User: How can a nanobody grip a helical patch that is mostly hydrophobic but also carries positive charges? The target is an archaeal STAS domain-containing protein.

Target: MEIEEKSVGNVEILSLNGRLDAYLSNGVERSINALIDKGSVRIVANFDGVEYISSSGLRVMLASLKRLKKVQGDIKLACLKPYVKEVFDIAGFTQLFEIYEREEEAVNSFKGKKL

Starting nanobody: QVQLVESGGGLVQPGGSLRLSCAASGFIFLFYAMNWVRQPPGKGLEWVSAISGFLGDAYYADSVEGRFTIIRDNDKKMVYLQMTSLKTEDTAVYYCARVPVWEFFLGIFSGEPEGQGTQVTVSS

Predicted complex (target, then binder):
Amino acid sequence: MEIEEKSVGNVEILSLNGRLDAYLSNGVERSINALIDKGSVRIVANFDGVEYISSSGLRVMLASLKRLKKVQGDIKLACLKPYVKEVFDIAGFTQLFEIYEREEEAVNSFKGKKL
Amino acid sequence: QVQLVESGGGLVQPGGSLRLSCAASGFIFLFYAMNWVRQPPGKGLEWVSAISGFLGDAYYADSVEGRFTIIRDNDKKMVYLQMTSLKTEDTAVYYCARVPVWEFFLGIFSGEPEGQGTQVTVSS
Repeated sequence: MEIEEKSVGNVEILSLNGRLDAYLSNGVERSINALIDKGSVRIVANFDGVEYISSSGLRVMLASLKRLKKVQGDIKLACLKPYVKEVFDIAGFTQLFEIYEREEEAVNSFKGKKL
Repeated sequence: QVQLVESGGGLVQPGGSLRLSCAASGFIFLFYAMNWVRQPPGKGLEWVSAISGFLGDAYYADSVEGRFTIIRDNDKKMVYLQMTSLKTEDTAVYYCARVPVWEFFLGIFSGEPEGQGTQVTVSS
């Protein structure tokens, strides 16, 4: 499956597999919008299966973050491979998104930060 | 080297129209929001309009909303300002400017001029 969905508590996890080109990006956008429409505001996107991201993929990630921020939610990223991380760095997206090495870390970050 | 080259200014009567152009080079165009700022005679810079890179959202100062349209062409790395219903108060040097997309997302709409600007004069 190019997009696999699961829940851990009140966190929705989207596991992305393949090239995040125009076609997969449209599917990702629909999946995220459907989650938001039903009230899910805590999303983790797992990029372990993604080795390529296009401008369409970057647009969908930014649009999703914008939409989630309007409802006091967030989308956090996990398991970015080095090339994809570099693209995010160049676009300045590391200034906007919380990015974690492991999916579990991203999920746990929604439990709040201990002092 | 970053370059922003403005053109299309001129002398026009009140109620007239002009289309300004901005040619961009030397940076990854899609990663920047683009904006227009203007400097009226004897005044400081004032922000006119902005357009995001990825999302294509357009924003306008209250004084120009409904009269001006900002347009970007990512393939040609061009930004345009279509001005209609021009008023004498629109007389200024117009500059295009850029803002990183992540700054724009955080609400920073106005960048600093990097080119020579183009003069718009609205006079009877």

Reply: It has to cover the nonpolar surface while leaving those charges water or a partner. Every structure and binding change discussed here is a computational prediction, not an observation. Each mutant is compared with the template, the best design so far.

User: What does F54Q do?

Reply: The binder's Phe54 rests against the target's Leu58, Arg59, Leu62 and Phe93. With glutamine, predicted affinity falls sharply. No reliable pose emerges, probably because a polar amide cannot replace a ring in this greasy spot.

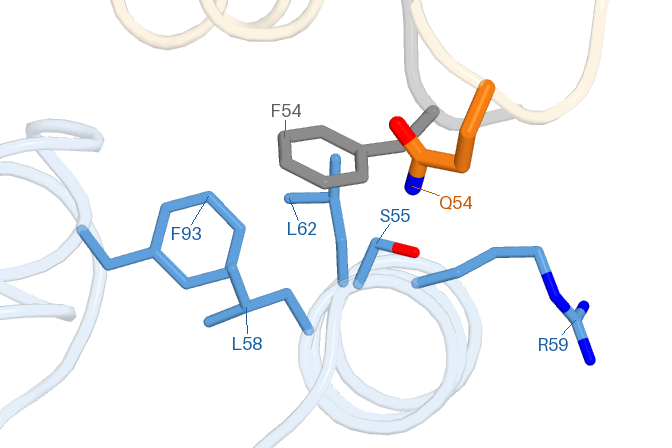
F54Q is overlaid on the template near target Leu58, Arg59, Leu62 and Phe93, with the old side chain gray, the new orange and the target blue. Throughout, dashed lines are the polar contacts of just the one model drawn; a bond that most other predictions lack is treated as absent in the text.

User: And L55V, next door?

Reply: Leu55 touches the target's Leu62 and Ala63. The mutation is expected to hurt badly, and the docking becomes uncertain. Valine is still hydrophobic, but may be too short to reach the helix.

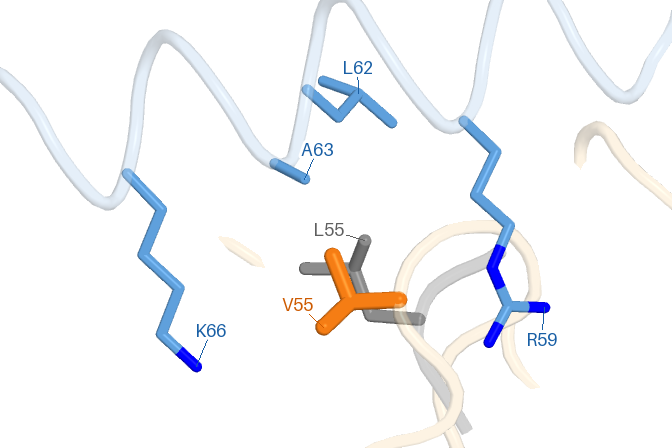
L55V is shown with target Arg59, Leu62, Ala63 and Lys66.

User: What about F31D?

Reply: Phe31 lies against the target's Leu58, Ile90 and Ala91. Predicted affinity falls steeply, leaving no dependable pose. Aspartate likely loses the ring's fit while bringing a charge to nonpolar surroundings.

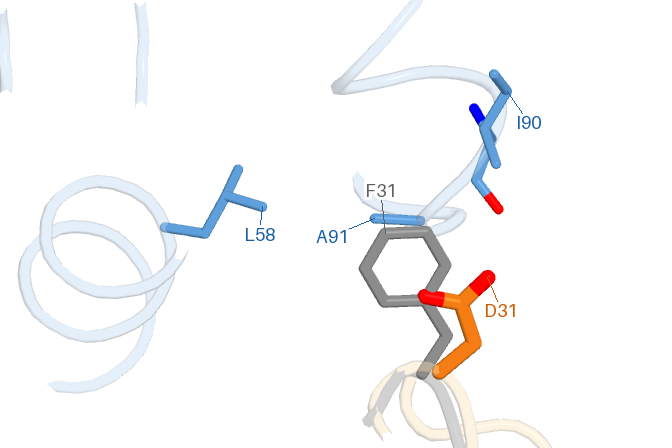
F31D is overlaid on the template beside target Leu58, Ile90 and Ala91.

User: How does F31W fare?

Reply: This offers a larger ring to the same three residues. It is expected to hurt greatly. The complex cannot be placed with confidence, which suggests that aromatic character is not enough and tryptophan may be too bulky.

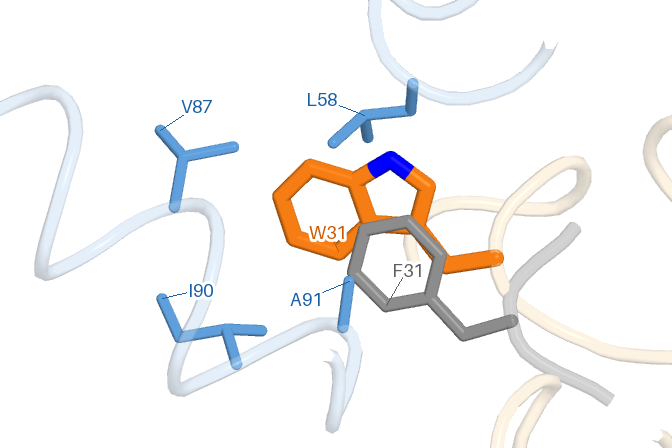
F31W appears with target Leu58, Val87, Ile90 and Ala91.

User: And F31M?

Reply: A flexible nonpolar chain replaces the ring on that patch. Predicted affinity falls far below the template's, with no settled pose. Methionine perhaps lacks the flat, rigid face needed here.

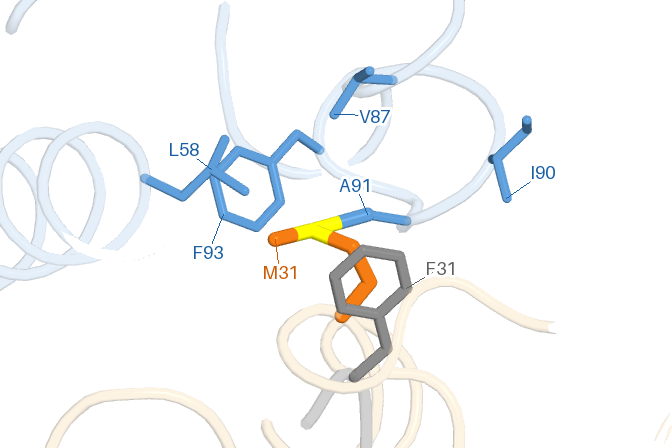
F31M is drawn among target Leu58, Val87, Ile90, Ala91 and Phe93.

User: What happens with W102L?

Reply: Trp102, in the binder's CDR3 loop, covers the target's Gly92, Gln95 and Leu96. Leucine brings a large fall in predicted affinity. Its placement is uncertain; plausibly it cannot span the surface that the broad indole covers.

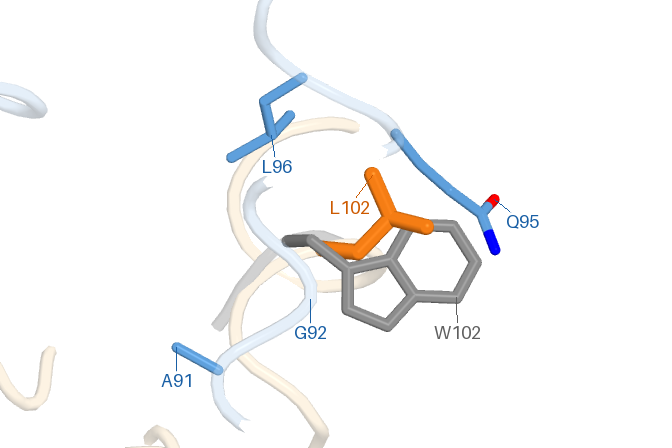
W102L is shown near target Gly92, Gln95 and Leu96.

User: What about E103L?

Reply: The binder's Glu103 has no stable contact with the target. Predicted affinity rises, and this mutant becomes the template. Leucine makes no lasting contact either, so the contacts do not explain the gain.

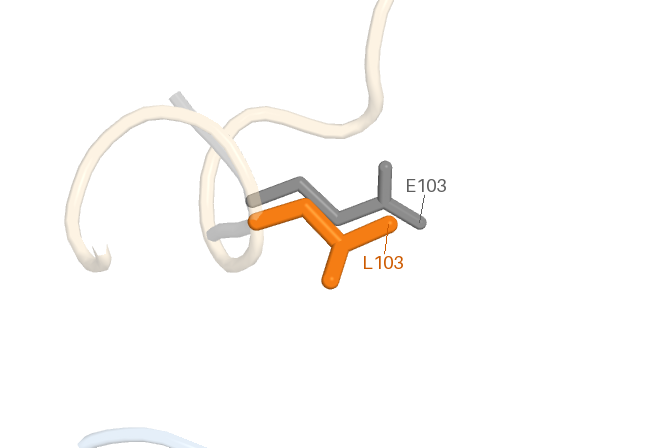
E103L is shown with no target residue close enough to draw.

User: And I108V?

Reply: Ile108, also in CDR3, does not consistently touch the target. Predicted affinity is about unchanged, so the template keeps isoleucine. Valine is equally uninvolved, which may be why losing a methyl group matters little.

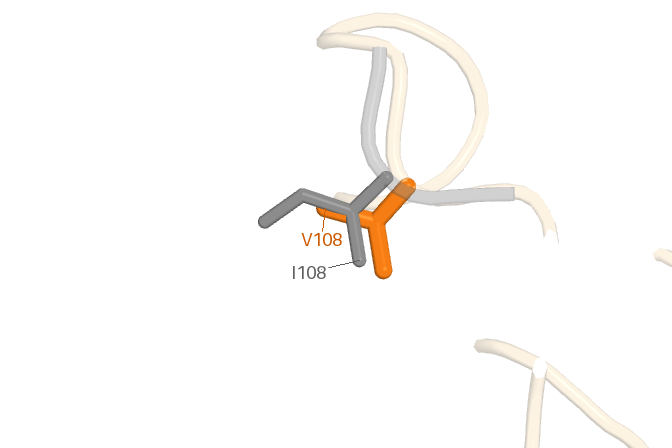
I108V appears without any nearby target residue.

User: What does D57I do?

Reply: The binder's Asp57 forms a salt bridge with the target's Lys66. Isoleucine is expected to hurt severely. No trustworthy pose remains, presumably because a hydrocarbon cannot pair with the lysine's charge.

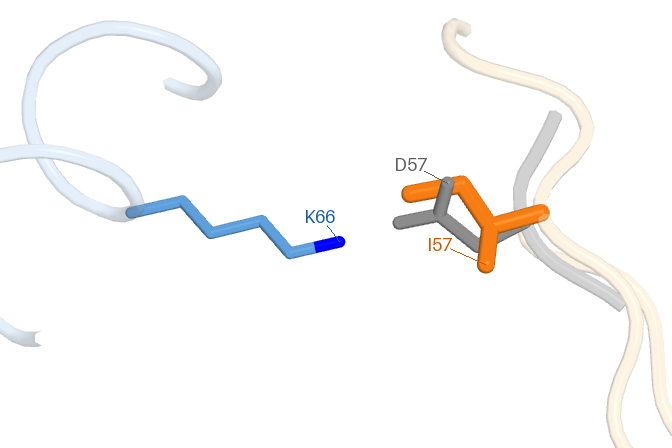
D57I is overlaid on the template beside target Lys66.

User: How about F54Y?

Reply: This adds a hydroxyl to the ring that meets the target's Leu58, Arg59, Leu62 and Phe93. Predicted affinity falls heavily, and the pose is unresolved. Taken with glutamine, this suggests a snug site that tolerates polar groups poorly.

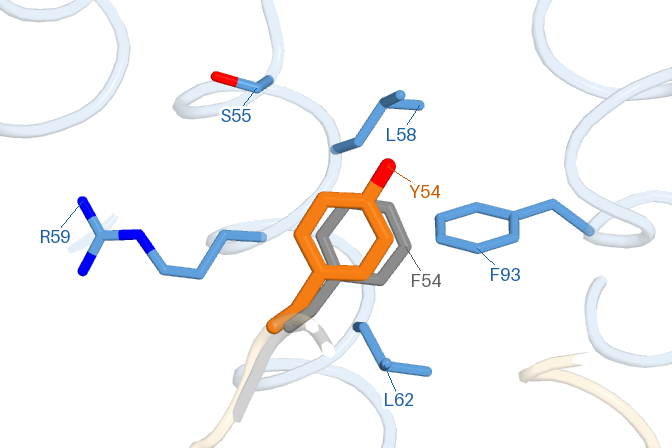
F54Y is shown with target Leu58, Arg59, Leu62 and Phe93.

User: And F31I?

Reply: A branched side chain replaces the ring facing the target's Leu58, Ile90 and Ala91. The fall in predicted affinity is large. No clear docking results, suggesting that hydrophobicity cannot make up for a different shape.

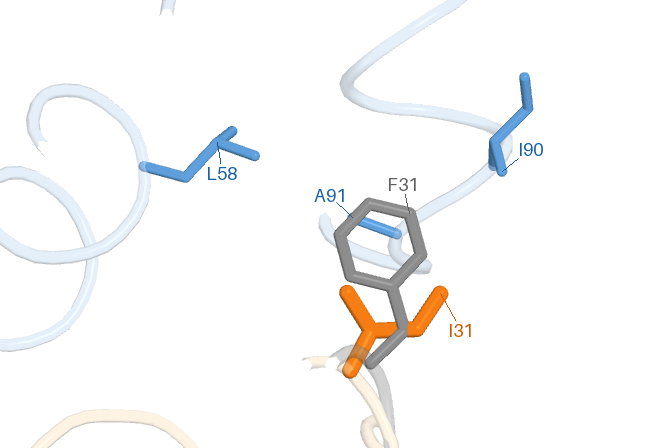
F31I is overlaid on the template near target Leu58, Ile90 and Ala91.

User: What happens with F105I?

Reply: The binder's Phe105 nestles against the target's Leu62, Leu65, Lys66 and Leu96. This mutation is expected to hurt a great deal. The pose becomes unreliable, perhaps because isoleucine is too small to bridge these two helical stretches.

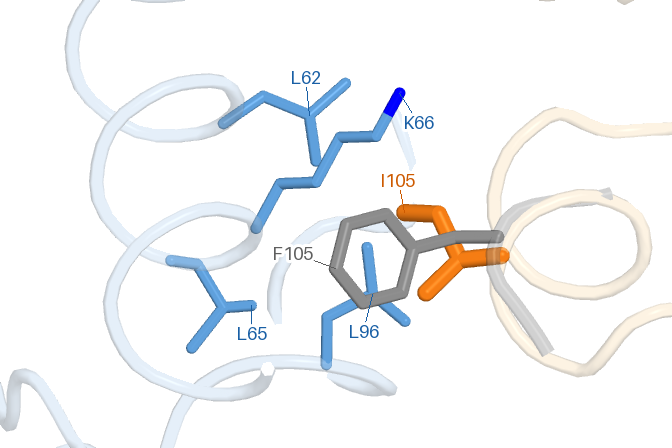
F105I is overlaid on the template among target Leu62, Leu65, Lys66 and Leu96.

User: What about F109R?

Reply: The binder's Phe109 makes no persistent contact with the target. Arginine is expected to help, and joins E103L in the template. It gains no steady partner on the target, so the cause is unclear, though an effect on the loop itself is possible.

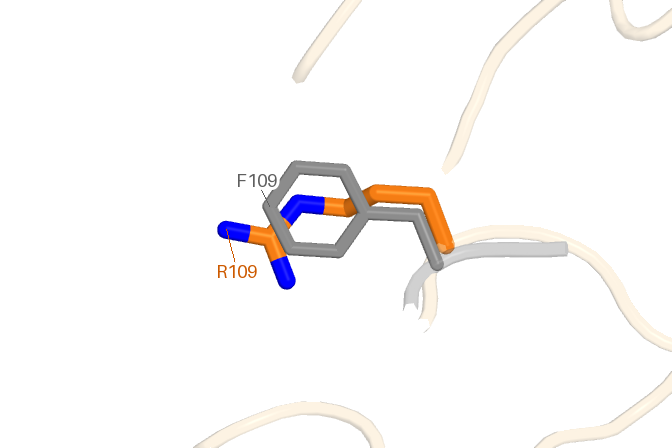
F109R is pictured with no target residue in range.

User: And S52D?

Reply: Ser52 sits in the binder's CDR2, shortly before Phe54, without a regular target contact. Predicted affinity rises with aspartate, which is carried forward. It forms no stable contact either. Longer-range attraction to the target's Arg59 or Lys66 is conceivable, but the contacts do not establish it.

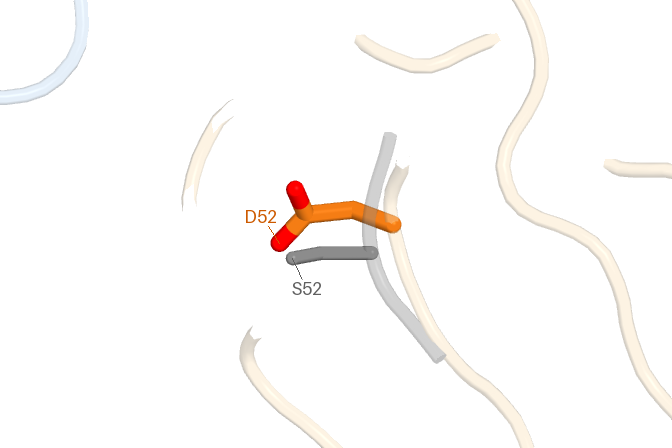
S52D is shown with no target residue near enough to include.

User: How does F31T fare?

Reply: Phe31 still meets the target's Leu58, Ile90 and Ala91 in this template. Predicted affinity falls sharply. Threonine touches only Ala91, so the likely cost is the lost packing against Leu58 and Ile90.

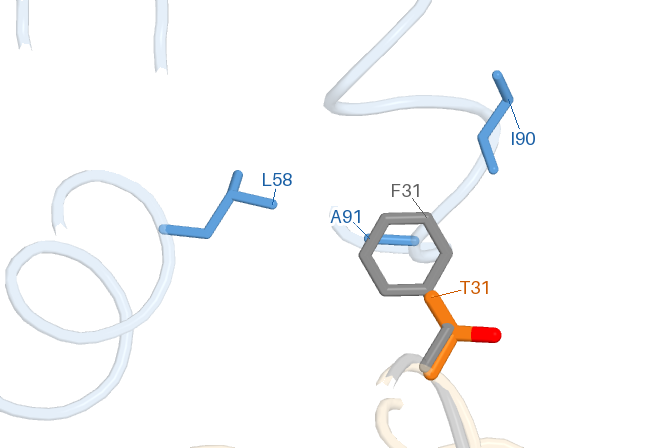
F31T appears beside target Leu58, Ile90 and Ala91.

User: And F31R?

Reply: A long, positive side chain takes the ring's place against those same residues. It is expected to hurt badly, and no convincing pose emerges. Arginine probably matches neither the shape nor the nonpolar character of the patch.

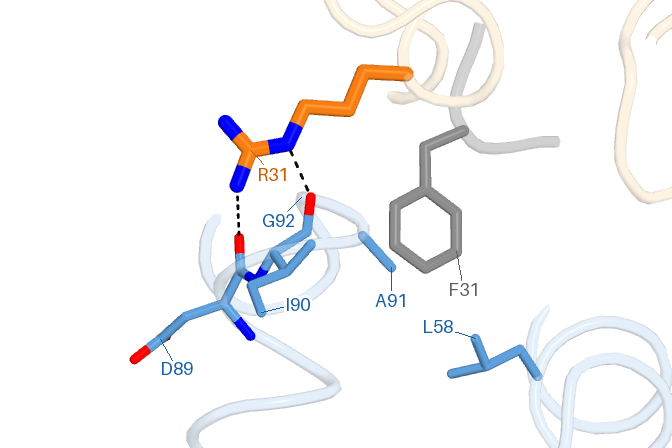
F31R is drawn with target Leu58, Asp89, Ile90, Ala91 and Gly92.

User: Which design comes out best overall?

Reply: It is S52D/E103L/F109R, numbered sequentially along the chain rather than by an antibody scheme. Its predicted affinity is far above that of the starting nanobody, and its confidently modelled interface keeps the original contacts.

Final nanobody: QVQLVESGGGLVQPGGSLRLSCAASGFIFLFYAMNWVRQPPGKGLEWVSAIDGFLGDAYYADSVEGRFTIIRDNDKKMVYLQMTSLKTEDTAVYYCARVPVWLFFLGIRSGEPEGQGTQVTVSS

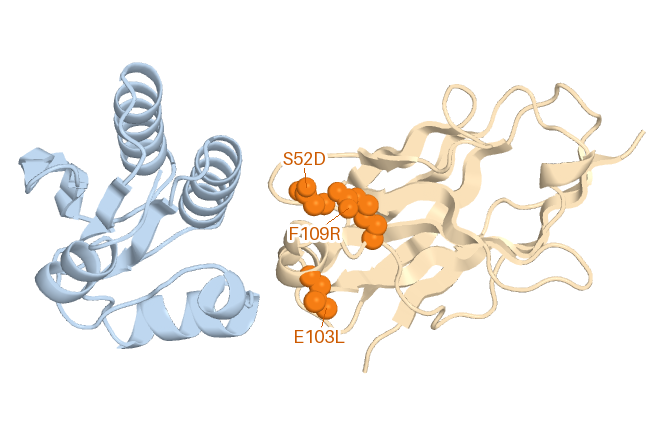
The whole final complex shows the target in pale blue and the binder in pale orange, with the S52D/E103L/F109R side chains as orange spheres.

User: So what does this target want from a binder?

Reply: The predictions favor closely fitted hydrophobic side chains alongside a salt bridge. On the binder, that means phenyl rings at 31, 54 and 105, leucine's reach at 55, a broad tryptophan at 102, and Asp57 to pair with the target's Lys66. The binder's Leu106 also touches the target's Leu96, but is untested.

They disfavor polar replacements for Phe31 or Phe54, smaller side chains at 55, 102 or 105, and loss of the charge at 57. Even conservative swaps are costly, and Phe31 accepts none of the substitutes tried. The predicted gains come from Asp52, Leu103 and Arg109, so the favored approach is to preserve the contacting residues and vary their neighbors.